# An antibody Fv against an HMA domain-containing protein

The starting design was an antibody Fv whose heavy and light chains met around a loop of its target, an HMA domain-containing protein from Peptoniphilaceae. All structures and binding effects described here were computed, and none was tested experimentally.

Target sequence: MKVKYKVESDDLCPNCAAKIEEAVKKIDGVNDANLSFLTLKLKMELADGANEDAIFDEANRLADKLEPGTVLVR

Starting design: VH: EVQLVQSGAEVKKPGESLKISCKGSGYNFTDSAIGWVRQMPGKGLEWMGLISPYIDRPEYSPSFQGQVTISADKSITTAYLQWSSLKASDTAMYYCARFYRIGGHLLFSWGQGTLVTVSS VL: DIVMTQTPLSSPVTLGQPASISCRSSQSLDDPNGNAGLSWLQQRPGQPPRLLIYEASNRASGVPDRFSGSGAGTDFTLKISRVEAEDVGVYYCMQNSYVPLTFGGGTKVEIK

Structure prediction before any mutation:
């Protein structure tokens, strides 16, 4: 299952985008992820039966933790 | 002052290799990505790809995947575009551009261009 | 890839008169918040491109207020309210809502 979120951040840099992408890839139920610096889109491929709402909340927490003020928008 | 300075014009023959450069100054090189854009004679702009220098990760437009190599050396704040075997159809102006975000907005500024001429 | 279609291809204009350039994308460029990944570039003869407008309607630093951008979704317009001699060149739209980035084919503005 593929999902796509917008990333909102005033200060996102290419290195920050890469750190968030790597962290999101490690969430249980996430098979792959890509955060594009150029488009500010986070794309994820979720395992069958994965809980999207729980994954979204965890991805959002990690984004803000790694780059304060970063918010994912559905 | 932010500057992107590209290497000088090149005149080459088909089959030769080439590496052109784009040196950034006046900003933190790792806070930006460097993109490459081709403009063939009398034509519009074409996106070739991008590199995020600190993580050394190039991304290519599908049309250019396998055709060129994009790389960077952050120690000298320089990005590169290179060909292993030039073709006459590679004759074009090549621009580098710095891509960065302020207030969430994507902004960019351009190098002066490098003219590459490939002819027998 | 997202196709960007510009019209007209050429816009000969009398000095001091308005010019209007259209750009249409093959898919909506809007994000969930309604902001569009659409920029306008100016390329004067013999020069590199220059950013004029970002996110459809925001002027870049140092761009005169006679340049304005509008539009959303798939339809975007660049307007020059009073063309000056320095405005001669080719204008491109560019989208960054999808990778790879894509450009319109360009519109040549020239003084007649």
């Amino acid at each position: 299952m593929k999902v796509k979120y917008k990333v909102e951040s005033d200060d996102l840099c290419p290195n920050c985008a890469a750190k968030i992408e790597e962290a999101v890839k490690k969430i249980d139920g996430v098979n792959d992820a890509n955060l594009s610096f150029l488009t500010l889109k986070l794309k994820m491929e979720l395992a069958d039966g994965a809980n999207e709402d729980a994954i979204f909340d965890e991805a959002n927490r990690l984004a803000d933790k790694l780059e304060p003020g970063t918010v994912l928008v559905r | 002052e932010v500057q992107l300075v590209q290497s000088g014009a090149e005149v080459k023959k088909p089959g030769e290799s080439l590496k052109i450069s784009c040196k950034g100054s006046g900003y933190n090189f790792t806070d930006s990505a460097i993109g490459w854009v081709r403009q063939m004679p009398g034509k519009g702009l074409e996106w070739m790809g991008l590199i995020s220098p600190y993580i050394d990760r190039p991304e290519y437009s599908p049309s250019f995947q396998g055709q060129v190599t994009i790389s960077a050396d952050k120690s000298i704040t320089t990005a590169y575009l290179q060909w292993s075997s030039l073709k006459a159809s590679d004759t074009a102006m090549y621009y580098c551009a710095r891509f960065y975000r302020i207030g969430g907005h994507l902004l960019f500024s351009w190098g002066q261009g490098t003219l590459v001429t490939v002819s027998s | 890839d997202i196709v960007m279609t510009q019209t007209p291809l050429s816009s000969p204009v009398t000095l001091g008169q308005p010019a209007s350039i259209s750009c249409r994308s093959s898919q909506s460029l809007d994000d969930p918040n309604g902001n569009a990944g659409l920029s306008w570039l100016q390329q004067r003869p013999g020069q590199p491109p220059r950013l004029l407008i970002y996110e459809a309607s925001n002027r870049a630093s140092g761009v005169p207020d006679r340049f304005s951008g509008s539009g959303a979704g798939t339809d975007f317009t660049l307007k020059i309210s009073r063309v000056e001699a320095e405005d001669v060149g080719v204008y491109y739209c560019m989208q960054n809502s999808y990778v790879p980035l894509t450009f319109g084919g360009g519109t040549k503005v020239e003084i007649k």

Binder residues carry the prefix H: (heavy) or L: (light) and are numbered sequentially along each chain; target residues have no prefix.

The loop's Leu38 nestled among H:Trp47, H:Leu50, H:Phe99, H:Leu106 and L:Leu101, while H:Arg101 and L:Asn96 hydrogen-bonded to its backbone. CDR-H2 lay along the helix bearing Asn15, Ala18 and Glu21, and the light chain reached Lys6, Glu8 and Lys41 on the strands. Each candidate was made from, and compared with, the best design so far, called the incumbent.

## CDR-H2 and the light-chain loops

The first candidate combined H:Tyr54 to Phe with L:Val99 to Ala; predicted binding was preserved. Phenylalanine rested against Asn15 as tyrosine had, suggesting that the hydroxyl was dispensable. In CDR-L3, valine had grazed Ser36 and Thr39, and alanine reached only Thr39. Neither mutation was kept.

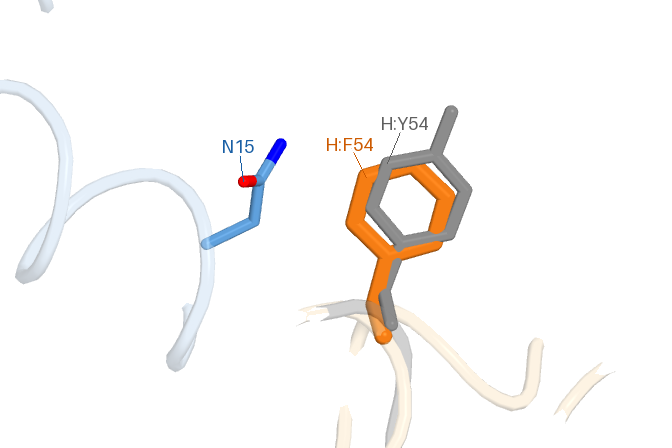
H:Tyr54 to Phe beside Asn15, with the old side chain gray, the new one orange and the target blue. These views use one predicted model apiece and draw its polar contacts as dashes; the text goes by what most predictions agree on, which may be fewer bonds.

Next came H:Ser52 to Asn with L:Asp31 to Ile, and the predicted call was little change in binding. Serine had only brushed Pro14, whereas asparagine leaned on it and hydrogen-bonded to its backbone. Isoleucine gave up the salt bridge to Lys6, and H:Arg57 came near the like-charged Lys25. Gains and losses may have cancelled, and the incumbent stayed.

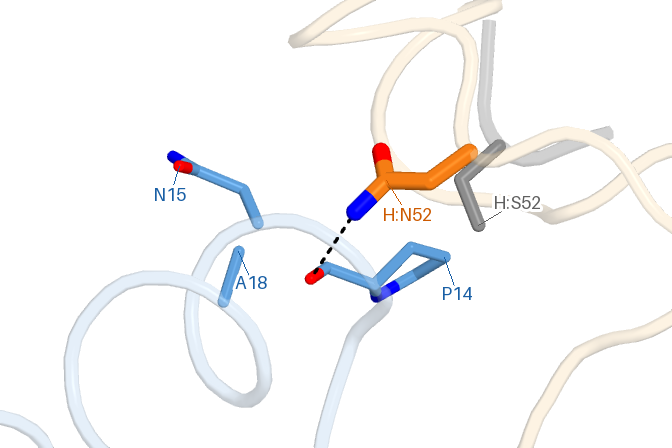
H:Ser52 to Asn, with Pro14, Asn15 and Ala18.

According to the model, L:Pro32 to Gly left binding essentially unaffected. Glycine lost most of proline's contact with Lys6, and its CDR-L1 neighbour L:Asp31 traded packing and a salt bridge with that lysine for a hydrogen bond from its own backbone. H:Arg57 again approached Lys25. Proline was retained.

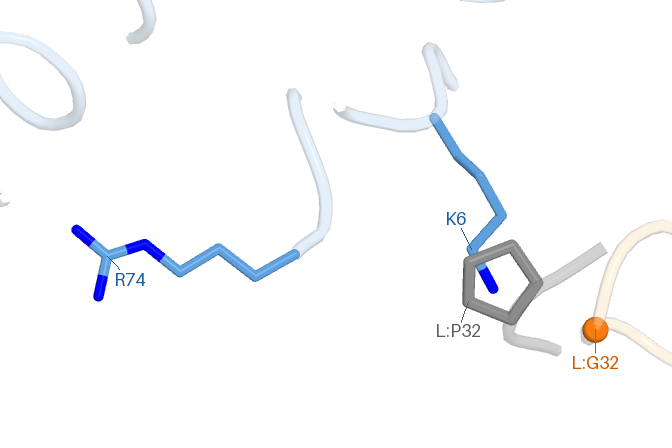
L:Pro32 to Gly, with Lys6 and Arg74.

## The Leu38 loop and the Glu8 strand

Consider H:Leu106 to Lys, which sharply worsened predicted binding. This CDR-H3 leucine had helped enclose Leu38. The lysine variant could not be placed reliably, so its contacts were unknown, but burying a charge among hydrophobic side chains would plausibly be costly. It was discarded.

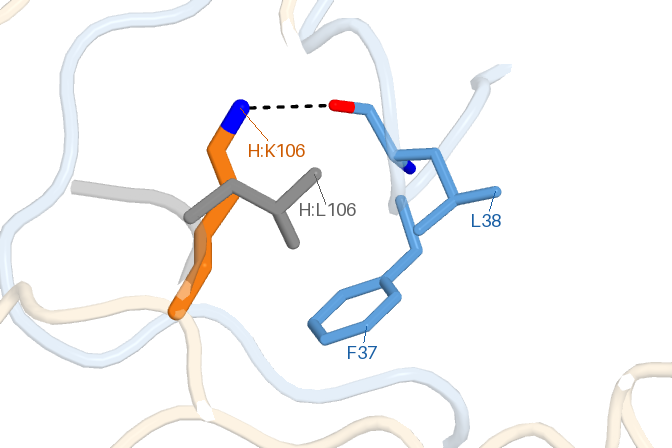
H:Leu106 to Lys, with Phe37 and Leu38.

With L:Leu101 to Ile, modelled binding was preserved. Either CDR-L3 side chain sat against Leu38, and H:Leu106 picked up contact with Phe37. The pocket apparently tolerated a similar hydrophobic shape, but the incumbent stood.

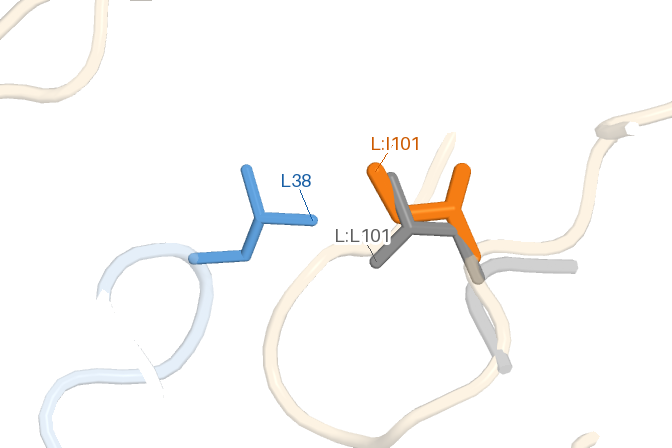
L:Leu101 to Ile beside Leu38.

For L:Asn33 to Met, the prediction was no real change in binding. A hydrogen bond from CDR-L1 to Glu8 became packing against the same residue, perhaps an even trade, and H:Leu106 again reached Phe37. Asparagine stayed.

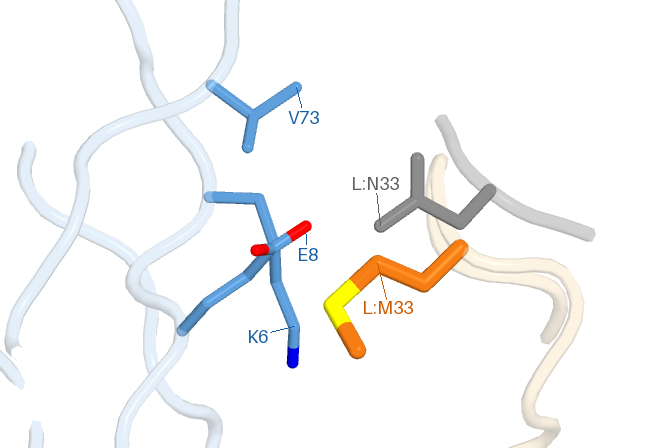
L:Asn33 to Met, with Lys6, Glu8 and Val73.

In the model, H:Ala33 to Val increased binding. Alanine in CDR-H1 had touched Phe37; valine kept that contact and added Pro14. Its extra methyl groups probably filled space beside these nonpolar rings. This candidate became the incumbent.

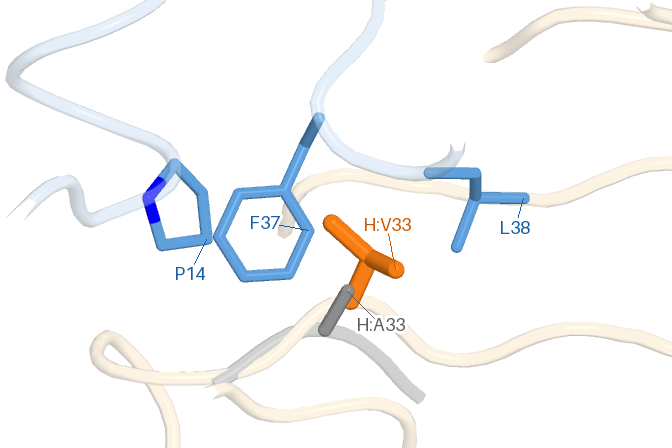
H:Ala33 to Val, with Pro14, Phe37 and Leu38.

## The CDR-H2 and CDR-L3 flanks

Take H:Glu59 to Arg, which made predicted binding far worse. The CDR-H2 glutamate had made no lasting target contact, and arginine only skimmed Glu21 and Asn34, so the contacts did not explain the loss. Reversing a charge near H:Arg57 may have upset the local electrostatics. The mutation was dropped.

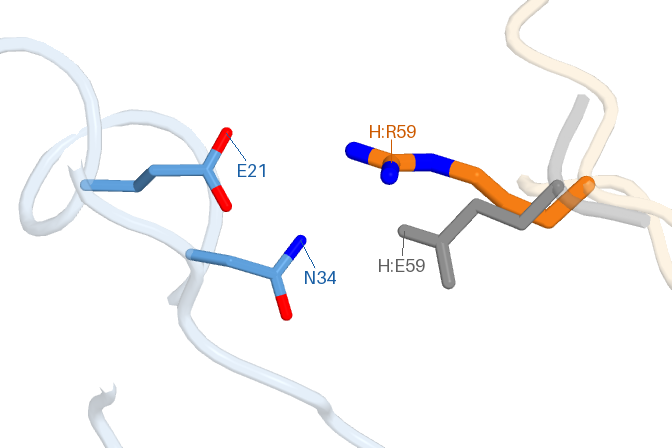
H:Glu59 to Arg, with Glu21 and Asn34.

The next candidate carried H:Ile55 to Pro; computed binding held level. In the incumbent, this isoleucine only grazed Asn15 and Ala18. Proline settled against Ala18, but the closer fit to the helix brought no evident benefit and was not kept.

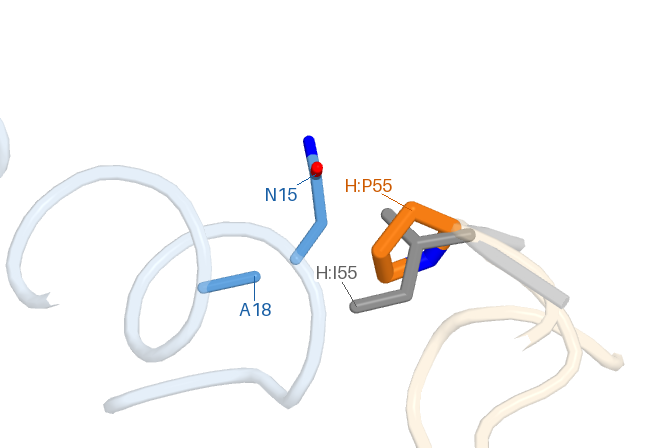
H:Ile55 to Pro, with Asn15 and Ala18.

For L:Val99 to Tyr, the predicted call was unchanged binding. Faint contacts with Ser36 and Thr39 became faint contacts with Leu38 and Thr39. The larger ring seemingly found no snug site, and valine remained.

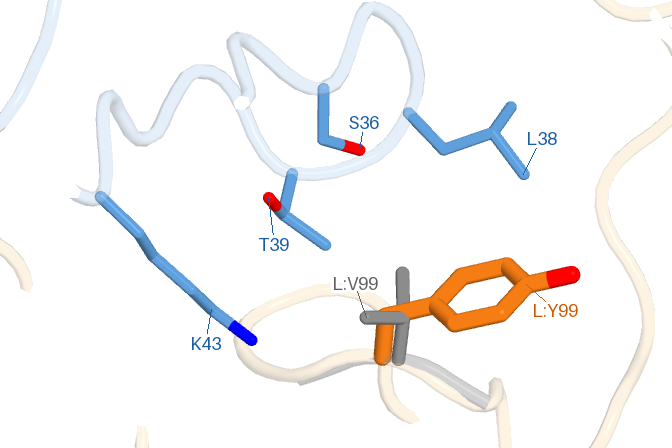
L:Val99 to Tyr, with Ser36, Leu38, Thr39 and Lys43.

According to the model, L:Tyr98 to Glu increased binding. Tyrosine had hovered at the edge of Lys4, Thr39 and Lys41. Glutamate formed salt bridges with Lys4, Lys41 and Lys43, and L:Ser97 gained a hydrogen bond to Lys41. A negative charge likely suited this lysine cluster better than an aromatic ring did. This candidate became the incumbent.

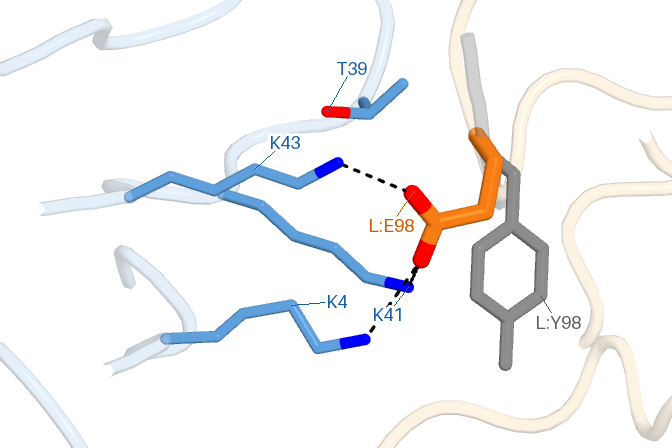
L:Tyr98 to Glu, with Lys4, Thr39, Lys41 and Lys43.

## The Pro14 helix and the strands

Consider H:Val33 to Leu with L:Asn33 to Leu, which together left predicted binding about the same. H:Leu33 added Leu38 to valine's contacts with Pro14 and Phe37, and H:Ile55 met Asn15. L:Leu33 exchanged the Glu8 hydrogen bond for packing against Lys6, Glu8 and Val73. The wider contact brought no apparent advantage, and neither mutation was kept.

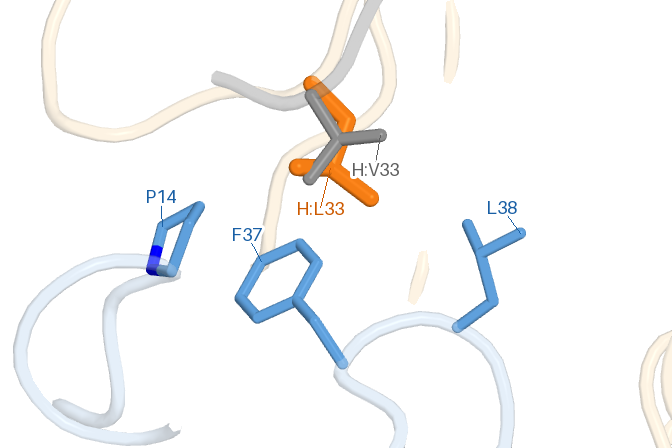
H:Val33 to Leu, with Pro14, Phe37 and Leu38.

With H:Tyr54 to Ile, expected binding was preserved. Isoleucine lay against Asn15 as tyrosine had, suggesting that this contact needed no aromatic ring. The incumbent stood.

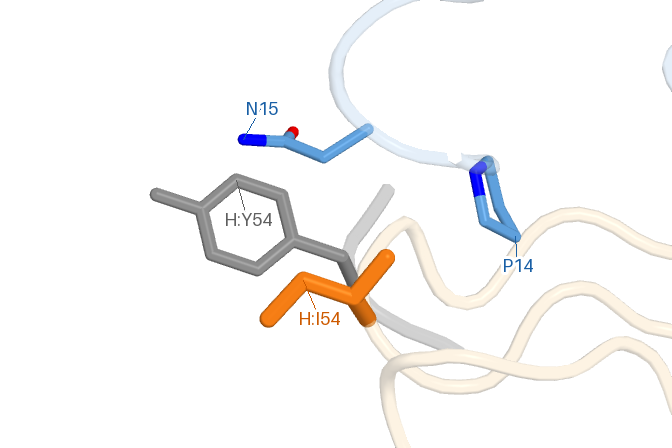
H:Tyr54 to Ile, with Pro14 and Asn15.

Then came H:Phe108 to Asn with L:Val99 to Asp, and the prediction was enhanced binding. Where valine had brushed Ser36 and Thr39, aspartate hydrogen-bonded to Ser36, a natural partner for a carboxylate. The CDR-H3 residue had no persistent target contact before or after. The new bond was a plausible cause, but neither mutation was tested alone. Both entered the incumbent.

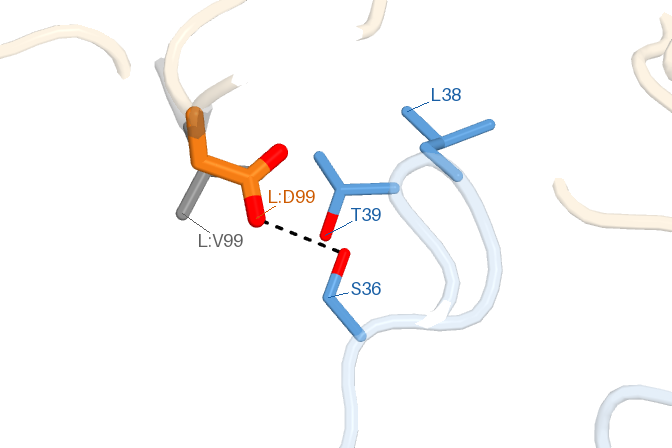
L:Val99 to Asp, with Ser36, Leu38 and Thr39.

In the model, H:Ser52 to Trp left binding largely unaffected. Serine had scarcely reached Pro14, while tryptophan spread across Pro14, Ala17, Ala18 and Phe37. However, H:Val33 lost the contact with Leu38 that it had in this incumbent, possibly offsetting the gain. Serine stayed.

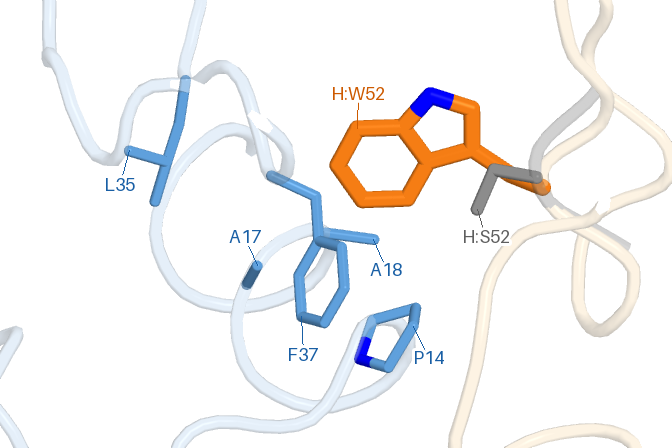
H:Ser52 to Trp, with Pro14, Ala17, Ala18, Leu35 and Phe37.

Take H:Tyr54 to Gly, which hardly moved predicted binding. Contact with Asn15 dwindled, while H:Gly103 regained a backbone hydrogen bond with Asp10 seen in the starting design. Alongside the phenylalanine and isoleucine results, this suggested that the side chain mattered little. The mutation was not carried forward.

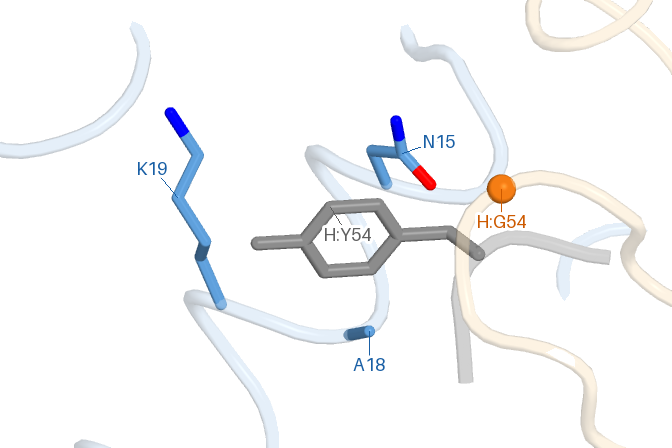
H:Tyr54 to Gly, with Asn15, Ala18 and Lys19.

## The whole interface

The best design combined H:Ala33 to Val, H:Phe108 to Asn, L:Tyr98 to Glu and L:Val99 to Asp. Its predicted binding was far better than that of the start, and its interface was modelled with confidence.

Final design: VH: EVQLVQSGAEVKKPGESLKISCKGSGYNFTDSVIGWVRQMPGKGLEWMGLISPYIDRPEYSPSFQGQVTISADKSITTAYLQWSSLKASDTAMYYCARFYRIGGHLLNSWGQGTLVTVSS VL: DIVMTQTPLSSPVTLGQPASISCRSSQSLDDPNGNAGLSWLQQRPGQPPRLLIYEASNRASGVPDRFSGSGAGTDFTLKISRVEAEDVGVYYCMQNSEDPLTFGGGTKVEIK

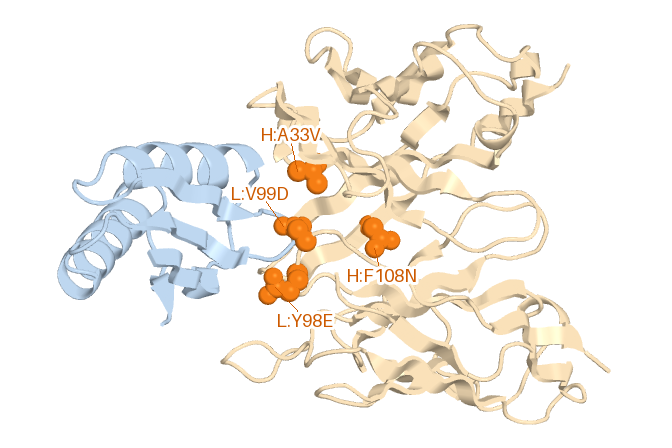
The final complex, with the target pale blue, the binder pale orange and the side chains that differ from the start as orange spheres.

The predictions favored a hydrophobic enclosure for Leu38, built from H:Trp47, H:Leu50, H:Phe99, H:Leu106 and L:Leu101, with a modest branched side chain such as H:Val33 reaching Pro14 and Phe37. Around this core, the best design kept hydrogen bonds to the target's backbone from H:Arg101, H:Gly104 and L:Asn96, and a salt bridge from H:Arg57 to Glu21.

On the strands, they favored an acidic CDR-L3: L:Glu98 facing Lys4, Lys41 and Lys43, and L:Asp99 facing Ser36, the latter tested only together with H:Asn108. H:Tyr54 tolerated very different replacements, and extra bulk at H:Ser52 earned nothing clear. The mutations to avoid, by these predictions, were lysine in place of H:Leu106 and arginine in place of H:Glu59, both of which added positive charge.